The target is the flagellar biosynthesis protein FlgN from Planctomycetaceae.

Target sequence: MTANQPAEYLAFFKHRCEHCQILLALSEQQQAAISENQLDELLSIIGRKQRVLTLMEDTKREQPALWENWQTDREGLDSETRQRCEQYLAETESLLASLVQLEQQGTDQLKKNRDHTQAELQQISRSMKANDAYYDQGESPTHRFLDVGR

Starting nanobody, numbered sequentially along the chain: QVQLVESGGGLVQPGGSLRLSCAASGSDFILSVMGWYRQAPGKQRELVAHILSYGITDYADSVKGRFTISRDNAKNTVYLQMNSLKPEDTAVYYCNERNLELALDGDAGDDEYNSWGQGTQVTVSS

The two are predicted to dock like this:
Amino acid sequence: MTANQPAEYLAFFKHRCEHCQILLALSEQQQAAISENQLDELLSIIGRKQRVLTLMEDTKREQPALWENWQTDREGLDSETRQRCEQYLAETESLLASLVQLEQQGTDQLKKNRDHTQAELQQISRSMKANDAYYDQGESPTHRFLDVGR
Amino acid sequence: QVQLVESGGGLVQPGGSLRLSCAASGSDFILSVMGWYRQAPGKQRELVAHILSYGITDYADSVKGRFTISRDNAKNTVYLQMNSLKPEDTAVYYCNERNLELALDGDAGDDEYNSWGQGTQVTVSS
Repeated sequence: MTANQPAEYLAFFKHRCEHCQILLALSEQQQAAISENQLDELLSIIGRKQRVLTLMEDTKREQPALWENWQTDREGLDSETRQRCEQYLAETESLLASLVQLEQQGTDQLKKNRDHTQAELQQISRSMKANDAYYDQGESPTHRFLDVGR
Repeated sequence: QVQLVESGGGLVQPGGSLRLSCAASGSDFILSVMGWYRQAPGKQRELVAHILSYGITDYADSVKGRFTISRDNAKNTVYLQMNSLKPEDTAVYYCNERNLELALDGDAGDDEYNSWGQGTQVTVSS
């Protein structure tokens, strides 16, 4: 019999599954905020996700024996407890796959939003140049440092 | 403020079926574990079933195989299909909403992440 109790494994995997469900729900809200160009809401969602990720890392760090011993200990669990743990693990894997996909979609949309904004700024700059040429033929473009494309 | 409205209770004969519904409003439903609890006269409230937002269901042993919990996240509604009803299933059934994100906050009180409906009576008798 291992040092870890069957209930400890079940709780550990259940909580990880619940944390991933929170992250997925927040990432769906994030996608909506990106699509609606809601910057304040997007920043709020990112902070909420970071808090969940920090908690998951803290839990894993505080209970390393559960994570490290699972492969060995699962063979000694009763059939019902092992099946429930493996069900939580399979669901967690599915949620993580969905999360990766949503994060890529969000990144792609943010890139598109940035490119659109840059094109608008270029159009405004061309209009200002035409205006300057009308009023004053001697002006050269003012060059300044902008950090807009990181 | 979360509001939970149960419906679908009633009187039914042993072996019969009922379907309970719980409509949630004011809730961040997709962040929540939804559940059904019941309380018979003179007894403490007990869990019947709960369902996590993207997956796993869990049932009390006394109802496994007879009851099915489900949820419709687009309608903010949770259901309990109750088949093969027995007299011992007689109780007031309460819908519960537990917000997983708020429950992580160490400063949140129990009533900030748990919400309850007013209950619906289920009576199984001949």

All structures and outcomes here are computed predictions, and none has been checked by experiment.

## Mutant 1

The binder receives Asp28Gly, Ile30Phe, Tyr54Phe and Ile56Val; predicted affinity falls far below that of the starting sequence, which remains the working design. The mutations remove the groups through which binder Asp28 and Tyr54 hydrogen-bond to target Gln29 and Glu28, respectively, and resize two packing side chains. The mutant cannot be placed reliably on the target, and no single mutation can be blamed.

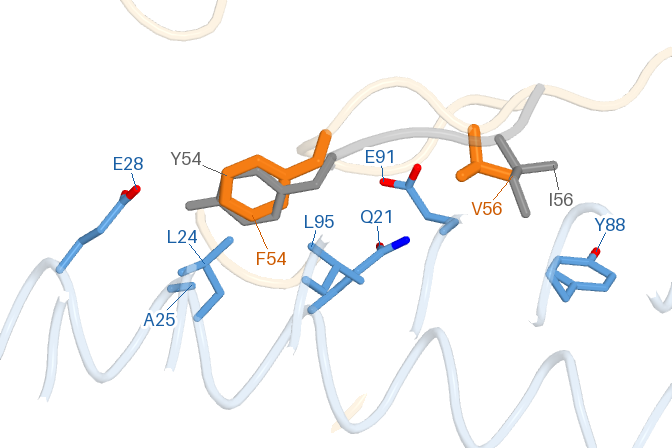
Tyr54Phe and Ile56Val are overlaid on the earlier pose near target Glu28, Tyr88 and Glu91, with old side chains gray, new ones orange and target residues blue. The close-ups each come from a single predicted structure, whose polar contacts are dashed; only those that persist from model to model count as bonds in the text.

## Mutant 2

Benchmarked against the working design, Tyr54Arg ranks far lower for predicted binding and is dropped. In CDR2, Tyr54 lies against target Gln21, Leu24, Ala25, Glu28 and Leu95. No dependable pose emerges with arginine, suggesting that this version of the binder relies on the tyrosine's broad contact.

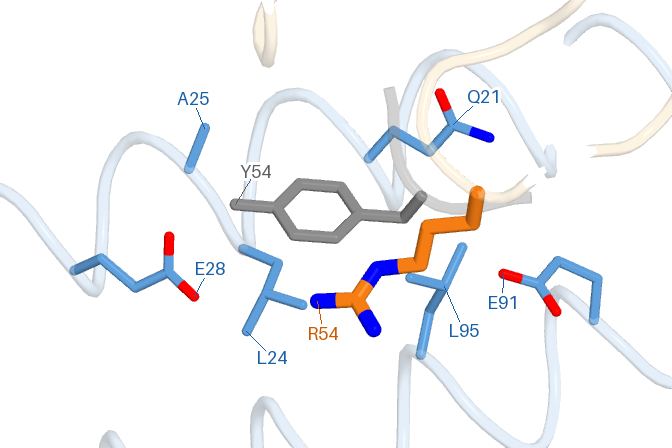
Tyr54Arg is shown with target Gln21, Leu24, Ala25 and Glu28.

## Mutant 3

Together, Tyr54Arg and Leu100Phe are predicted to render the binder far less sticky toward the target, and the pair is discarded. In CDR3, Leu100 originally rests on target Glu18 and Ile22, but the new contacts are uncertain. Because Tyr54Arg alone causes a large loss, the result says little about phenylalanine.

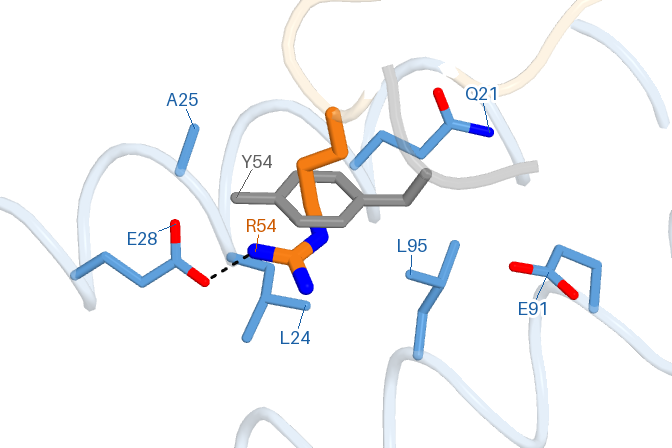
Tyr54Arg in the double mutant appears beside target Gln21, Leu24, Glu28 and Leu95.

## Mutant 4

Modelled binding under Leu52Ile and Tyr54Arg is severely impaired, so the working design stands. Binder Leu52 originally touches target Gln21. Moving its branch point nearer the backbone does not offset Tyr54Arg, and the binding geometry is again unresolved.

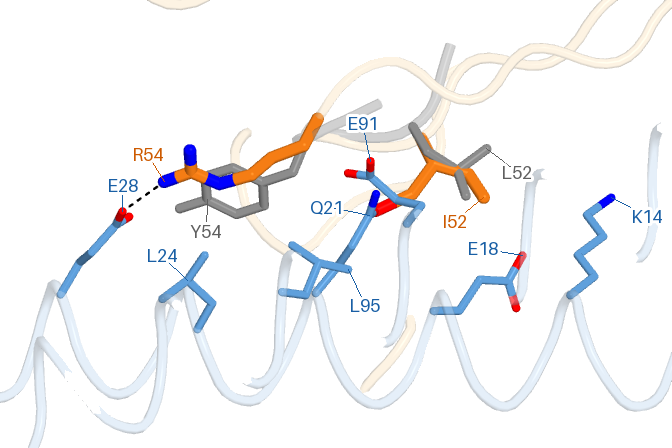
Leu52Ile and Tyr54Arg are shown with target Glu18, Gln21, Leu24 and Glu28.

## Mutant 5

If Ile56Asn with Glu101Asp is tested, it is expected to come out far behind the working design; neither is kept. Binder Ile56 sits against target Gln87, Tyr88 and Glu91, while binder Glu101 forms a salt bridge with target Arg48. Asparagine may weaken the packing and the shorter aspartate may reach less well, but there is no trustworthy pose to support either idea.

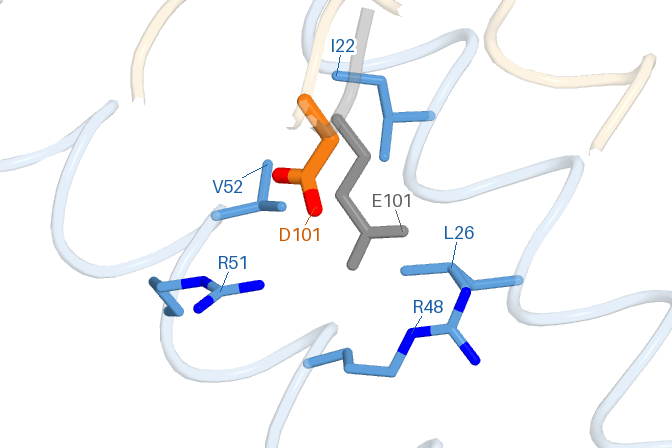
Glu101Asp is overlaid on the earlier pose near target Ile22, Arg48 and Arg51.

## Mutant 6

The binder receives Ile30Arg, Val33Thr, Tyr54Arg and Leu104Ser; predicted affinity increases, and this becomes the working design. Thr33 hydrogen-bonds to target Glu18, where valine had no stable contact. Arg54 lies along target Leu24 and forms a salt bridge with Glu28. Arg30 and Ser104 only graze the target, giving up packing on its Ala25 and on its Ile22 and Leu55, respectively. Binder His50 and Leu52 gain contacts with target Lys14 and Cys17.

Arginine at position 54 therefore depends on context. The Thr33 hydrogen bond may help seat the binder so that arginine fits, although its contribution is not isolated.

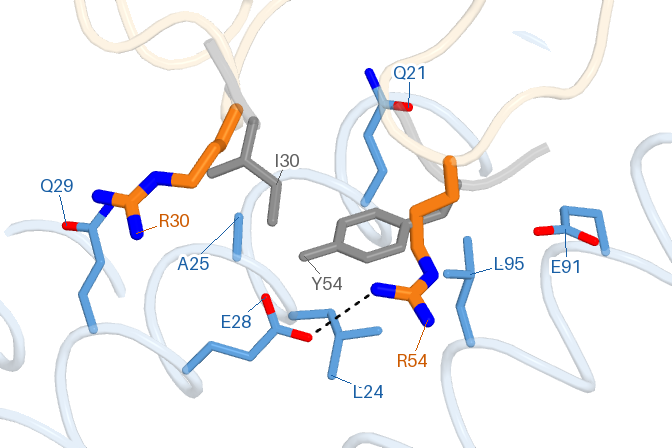
Tyr54Arg and Ile30Arg are shown with target Leu24, Ala25, Glu28 and Gln29.

## Mutant 7

Compared with the working design, Ser104Tyr ranks lower for computed binding and is set aside. Serine brushes target Arg51 and Leu55, and the larger tyrosine only skims His15, His19, Leu55 and Thr59. Binder Leu100 loses contact with target His15, and the binder's Ala103 backbone loses its hydrogen bond to target Arg51. The ring may displace CDR3 without finding a snug site.

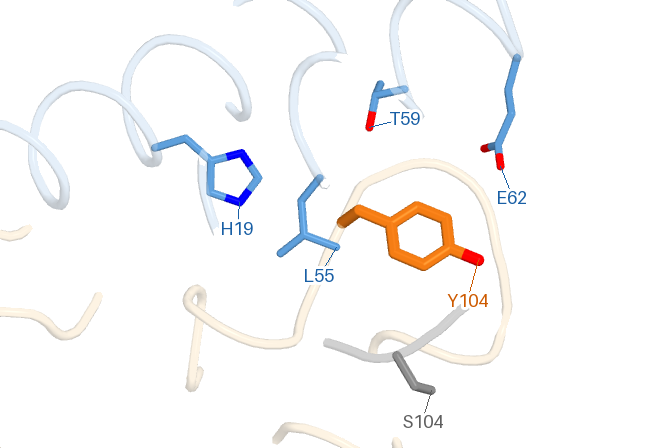
Ser104Tyr appears near target His19, Leu55 and Thr59, with the old binder laid onto the new pose.

## Mutant 8

Ile56Phe makes the binder stickier in the prediction and is carried forward. Isoleucine contacts target Tyr88 and Glu91; phenylalanine also reaches Gln87, and binder Asp58 settles against target Tyr88. The flat ring probably covers this helical surface better, outweighing the loss of a hydrogen bond from binder His50 to target Lys14 and a salt bridge from binder Lys64 to target Glu80. Lys64 also ceases to sit near the like-charged target Arg84.

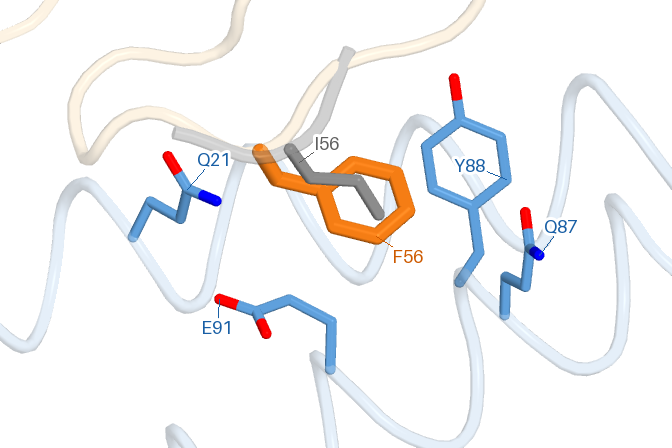
Ile56Phe is shown with target Gln87, Tyr88 and Glu91.

## Mutant 9

Predicted binding under Leu100Phe and Ser104Leu is improved, and both enter the working design. Phe100 keeps leucine's contacts with target His19 and Ile22 and adds Glu18. The restored Leu104 lies against target Arg48 and Arg51, with a backbone hydrogen bond to the latter, where serine had no lasting contact. Both plausibly bury more nonpolar surface, but this mutant cannot divide the credit.

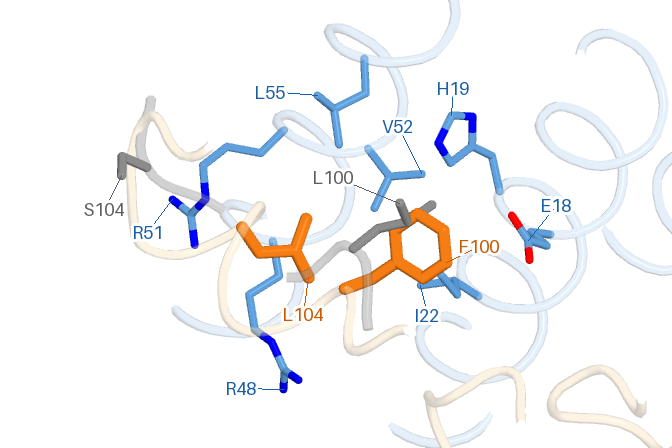
Leu100Phe and Ser104Leu appear with target Glu18, His19, Ile22, Arg48 and Arg51.

## Mutant 10

If Ser53Asn, Arg54Phe, Leu104Met and Tyr113Glu are tested together, they are predicted to finish far behind the working design; none is retained. Asn53 loses serine's side-chain hydrogen bond to target Gln21. Phe54 packs more broadly but cannot form the salt bridge with target Glu28. Met104 still touches target Arg51 but loses the backbone bond to it and the contact with Arg48. Position 113 makes no consistent contact either way. The combined loss of polar bonds may explain the drop.

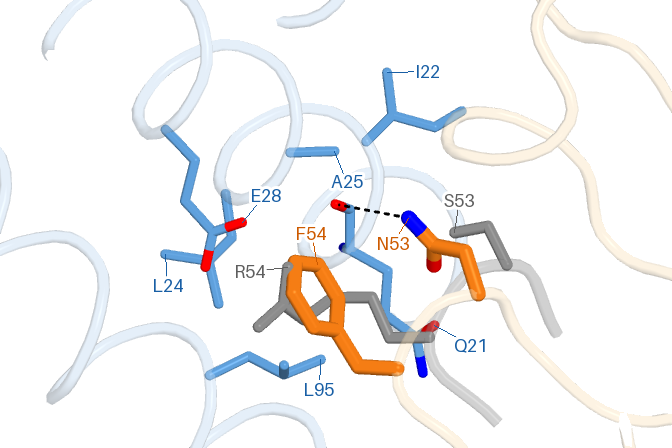
Arg54Phe and Ser53Asn are shown with target Gln21, Leu24, Ala25 and Glu28.

## Mutant 11

The binder receives Ala108Gly; predicted affinity roughly matches that of the working design, which is left unchanged. Neither residue engages the target consistently, which probably makes the methyl group dispensable. Binder Phe100 loses its contact with target His19 at no evident cost.

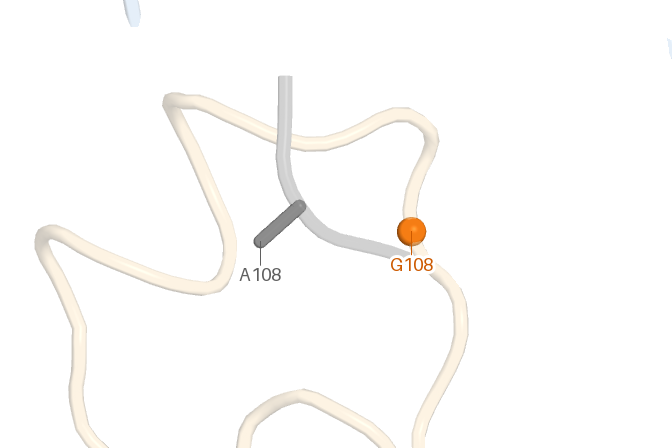
Ala108Gly is shown with the old binder laid onto the new pose and no target residue close enough to draw.

## Mutant 12

Benchmarked against the working design, Phe56Trp ranks far lower for predicted binding and is rejected. Tryptophan touches the same target residues, Gln87, Tyr88 and Glu91. However, binder Leu52 loses contact with target Tyr88, and binder Ser53 loses a hydrogen bond to target Gln21. The bulkier ring may unseat its CDR2 neighbours.

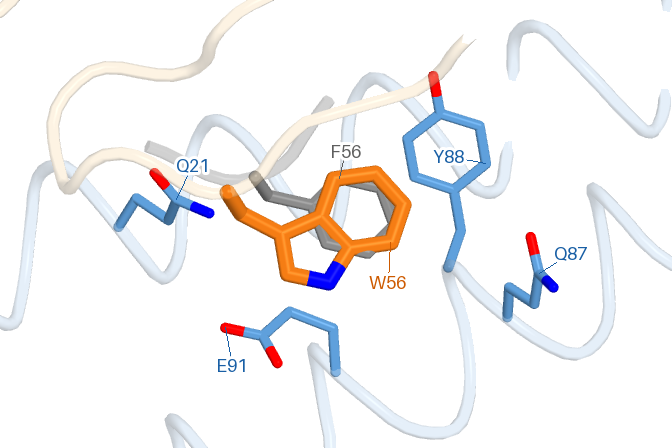
Phe56Trp appears with target Gln21, Gln87, Tyr88 and Glu91.

## Mutant 13

Asp105Glu leaves the modelled binder about as sticky as before and is not adopted. Aspartate only grazes target Arg51, and glutamate finds no regular partner. With the charge conserved, there appears to be little to gain or lose.

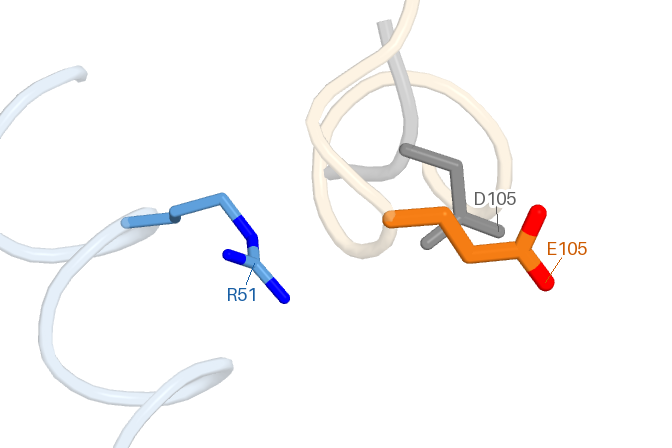
Asp105Glu is shown beside target Arg51.

## Mutant 14

Computed binding under Arg54Gln and Asp110Tyr is roughly preserved, and the working design stays. Gln54 loses the salt bridge to target Glu28, but keeps the backbone bond to Gln21 and the packing on Gln21 and Leu24, and adds Ala25. Tyr110 reaches target His19, where aspartate had no stable contact, and binder Arg30 and Leu31 gain packing on target Gln29 and Leu26. Either these gains compensate or the salt bridge contributes little.

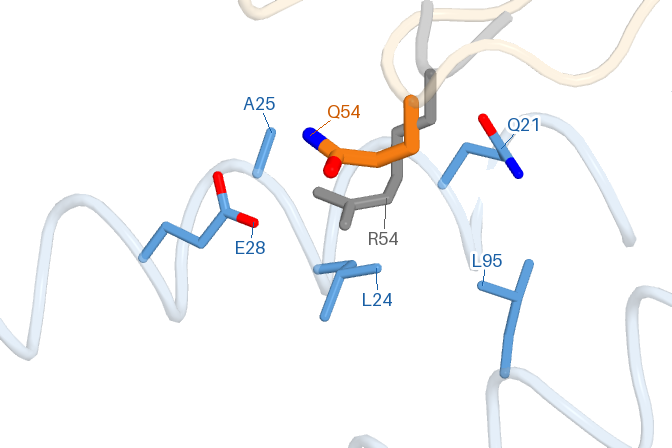
Arg54Gln appears with target Gln21, Leu24, Ala25 and Glu28.

## Mutant 15

If Glu112Ser is tested, it is expected to come out ahead of the working design, and it is carried forward. Neither glutamate nor serine holds a contact with the target. Instead, neighbouring binder Asp111 gains hydrogen bonds to target His15 and His19 and rests against Leu55. The effect seems indirect: removing a charge from this acidic stretch of CDR3 may let the loop settle closer.

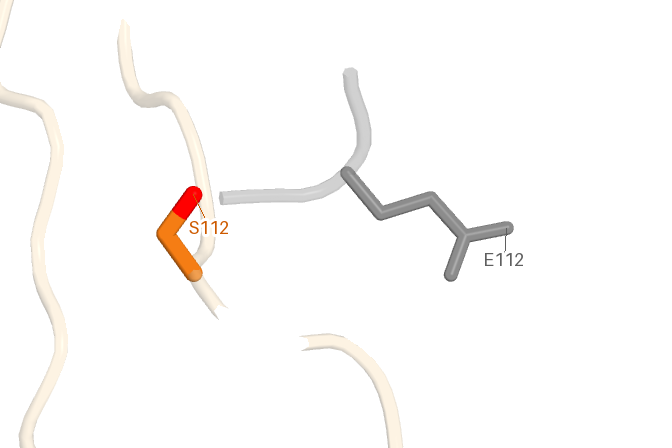
Glu112Ser is shown with the old binder laid onto the new pose and no target residue near enough to draw.

## Mutant 16

The binder receives Phe100Leu; predicted affinity decreases sharply, so phenylalanine stays. The ring spans target Glu18, His19 and Ile22, whereas leucine reaches only Ile22. Binder Asp111 loses its bonds to the target histidines, and the salt bridge with target Arg48 passes from binder Asp105 to Glu101. This reversion isolates the value of Phe100 in this background and suggests that it also helps position CDR3.

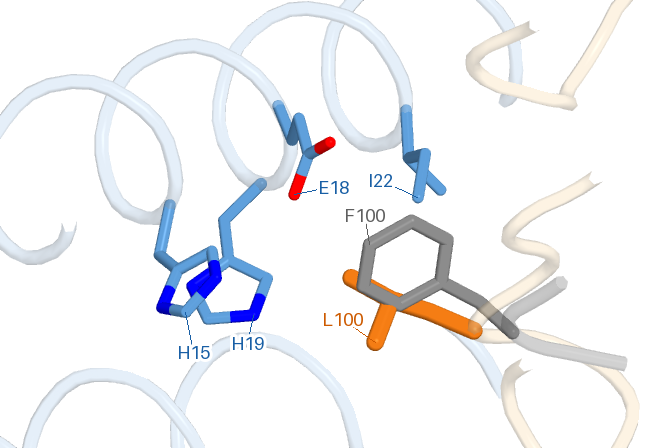
Phe100Leu appears with target His15, Glu18, His19 and Ile22.

## The final design and what the target favors

Mutant 15 is the best design overall, with predicted binding far above the start. It carries Ile30Arg, Val33Thr, Tyr54Arg, Ile56Phe, Leu100Phe and Glu112Ser.

Final sequence: QVQLVESGGGLVQPGGSLRLSCAASGSDFRLSTMGWYRQAPGKQRELVAHILSRGFTDYADSVKGRFTISRDNAKNTVYLQMNSLKPEDTAVYYCNERNFELALDGDAGDDSYNSWGQGTQVTVSS

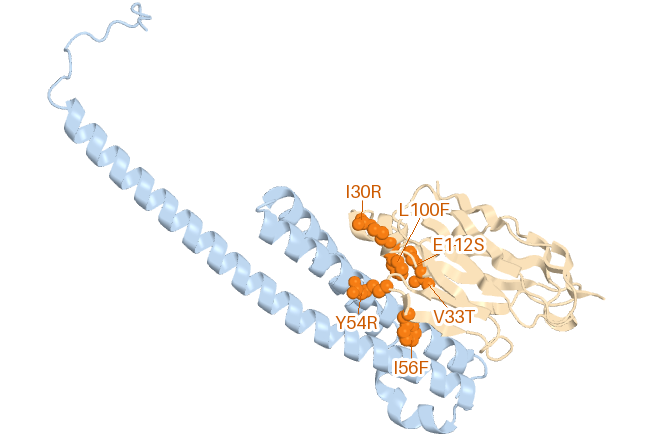
The final complex is shown with the target pale blue, the binder pale orange and side chains that differ from the start as orange spheres.

The predictions favor phenylalanine at binder position 56, against target Gln87, Tyr88 and Glu91, and at position 100, across target Glu18, His19 and Ile22. They also favor serine over glutamate at 112, apparently helping binder Asp111 reach the target histidines. Single mutations support each of these choices.

Evidence from combined mutations is less direct. It favors threonine at binder position 33 to hydrogen-bond with target Glu18, leucine at 104 beside target Arg48, and a CDR2 whose residues 53 and 54 hold target Gln21 through backbone hydrogen bonds. Position 54 accommodates a long polar side chain in the later designs, although arginine fares poorly in the starting background.

The predictions disfavor tryptophan at binder position 56, tyrosine at 104 and a return to leucine at 100. Conservative changes at 105 and 108 bring no predicted gain.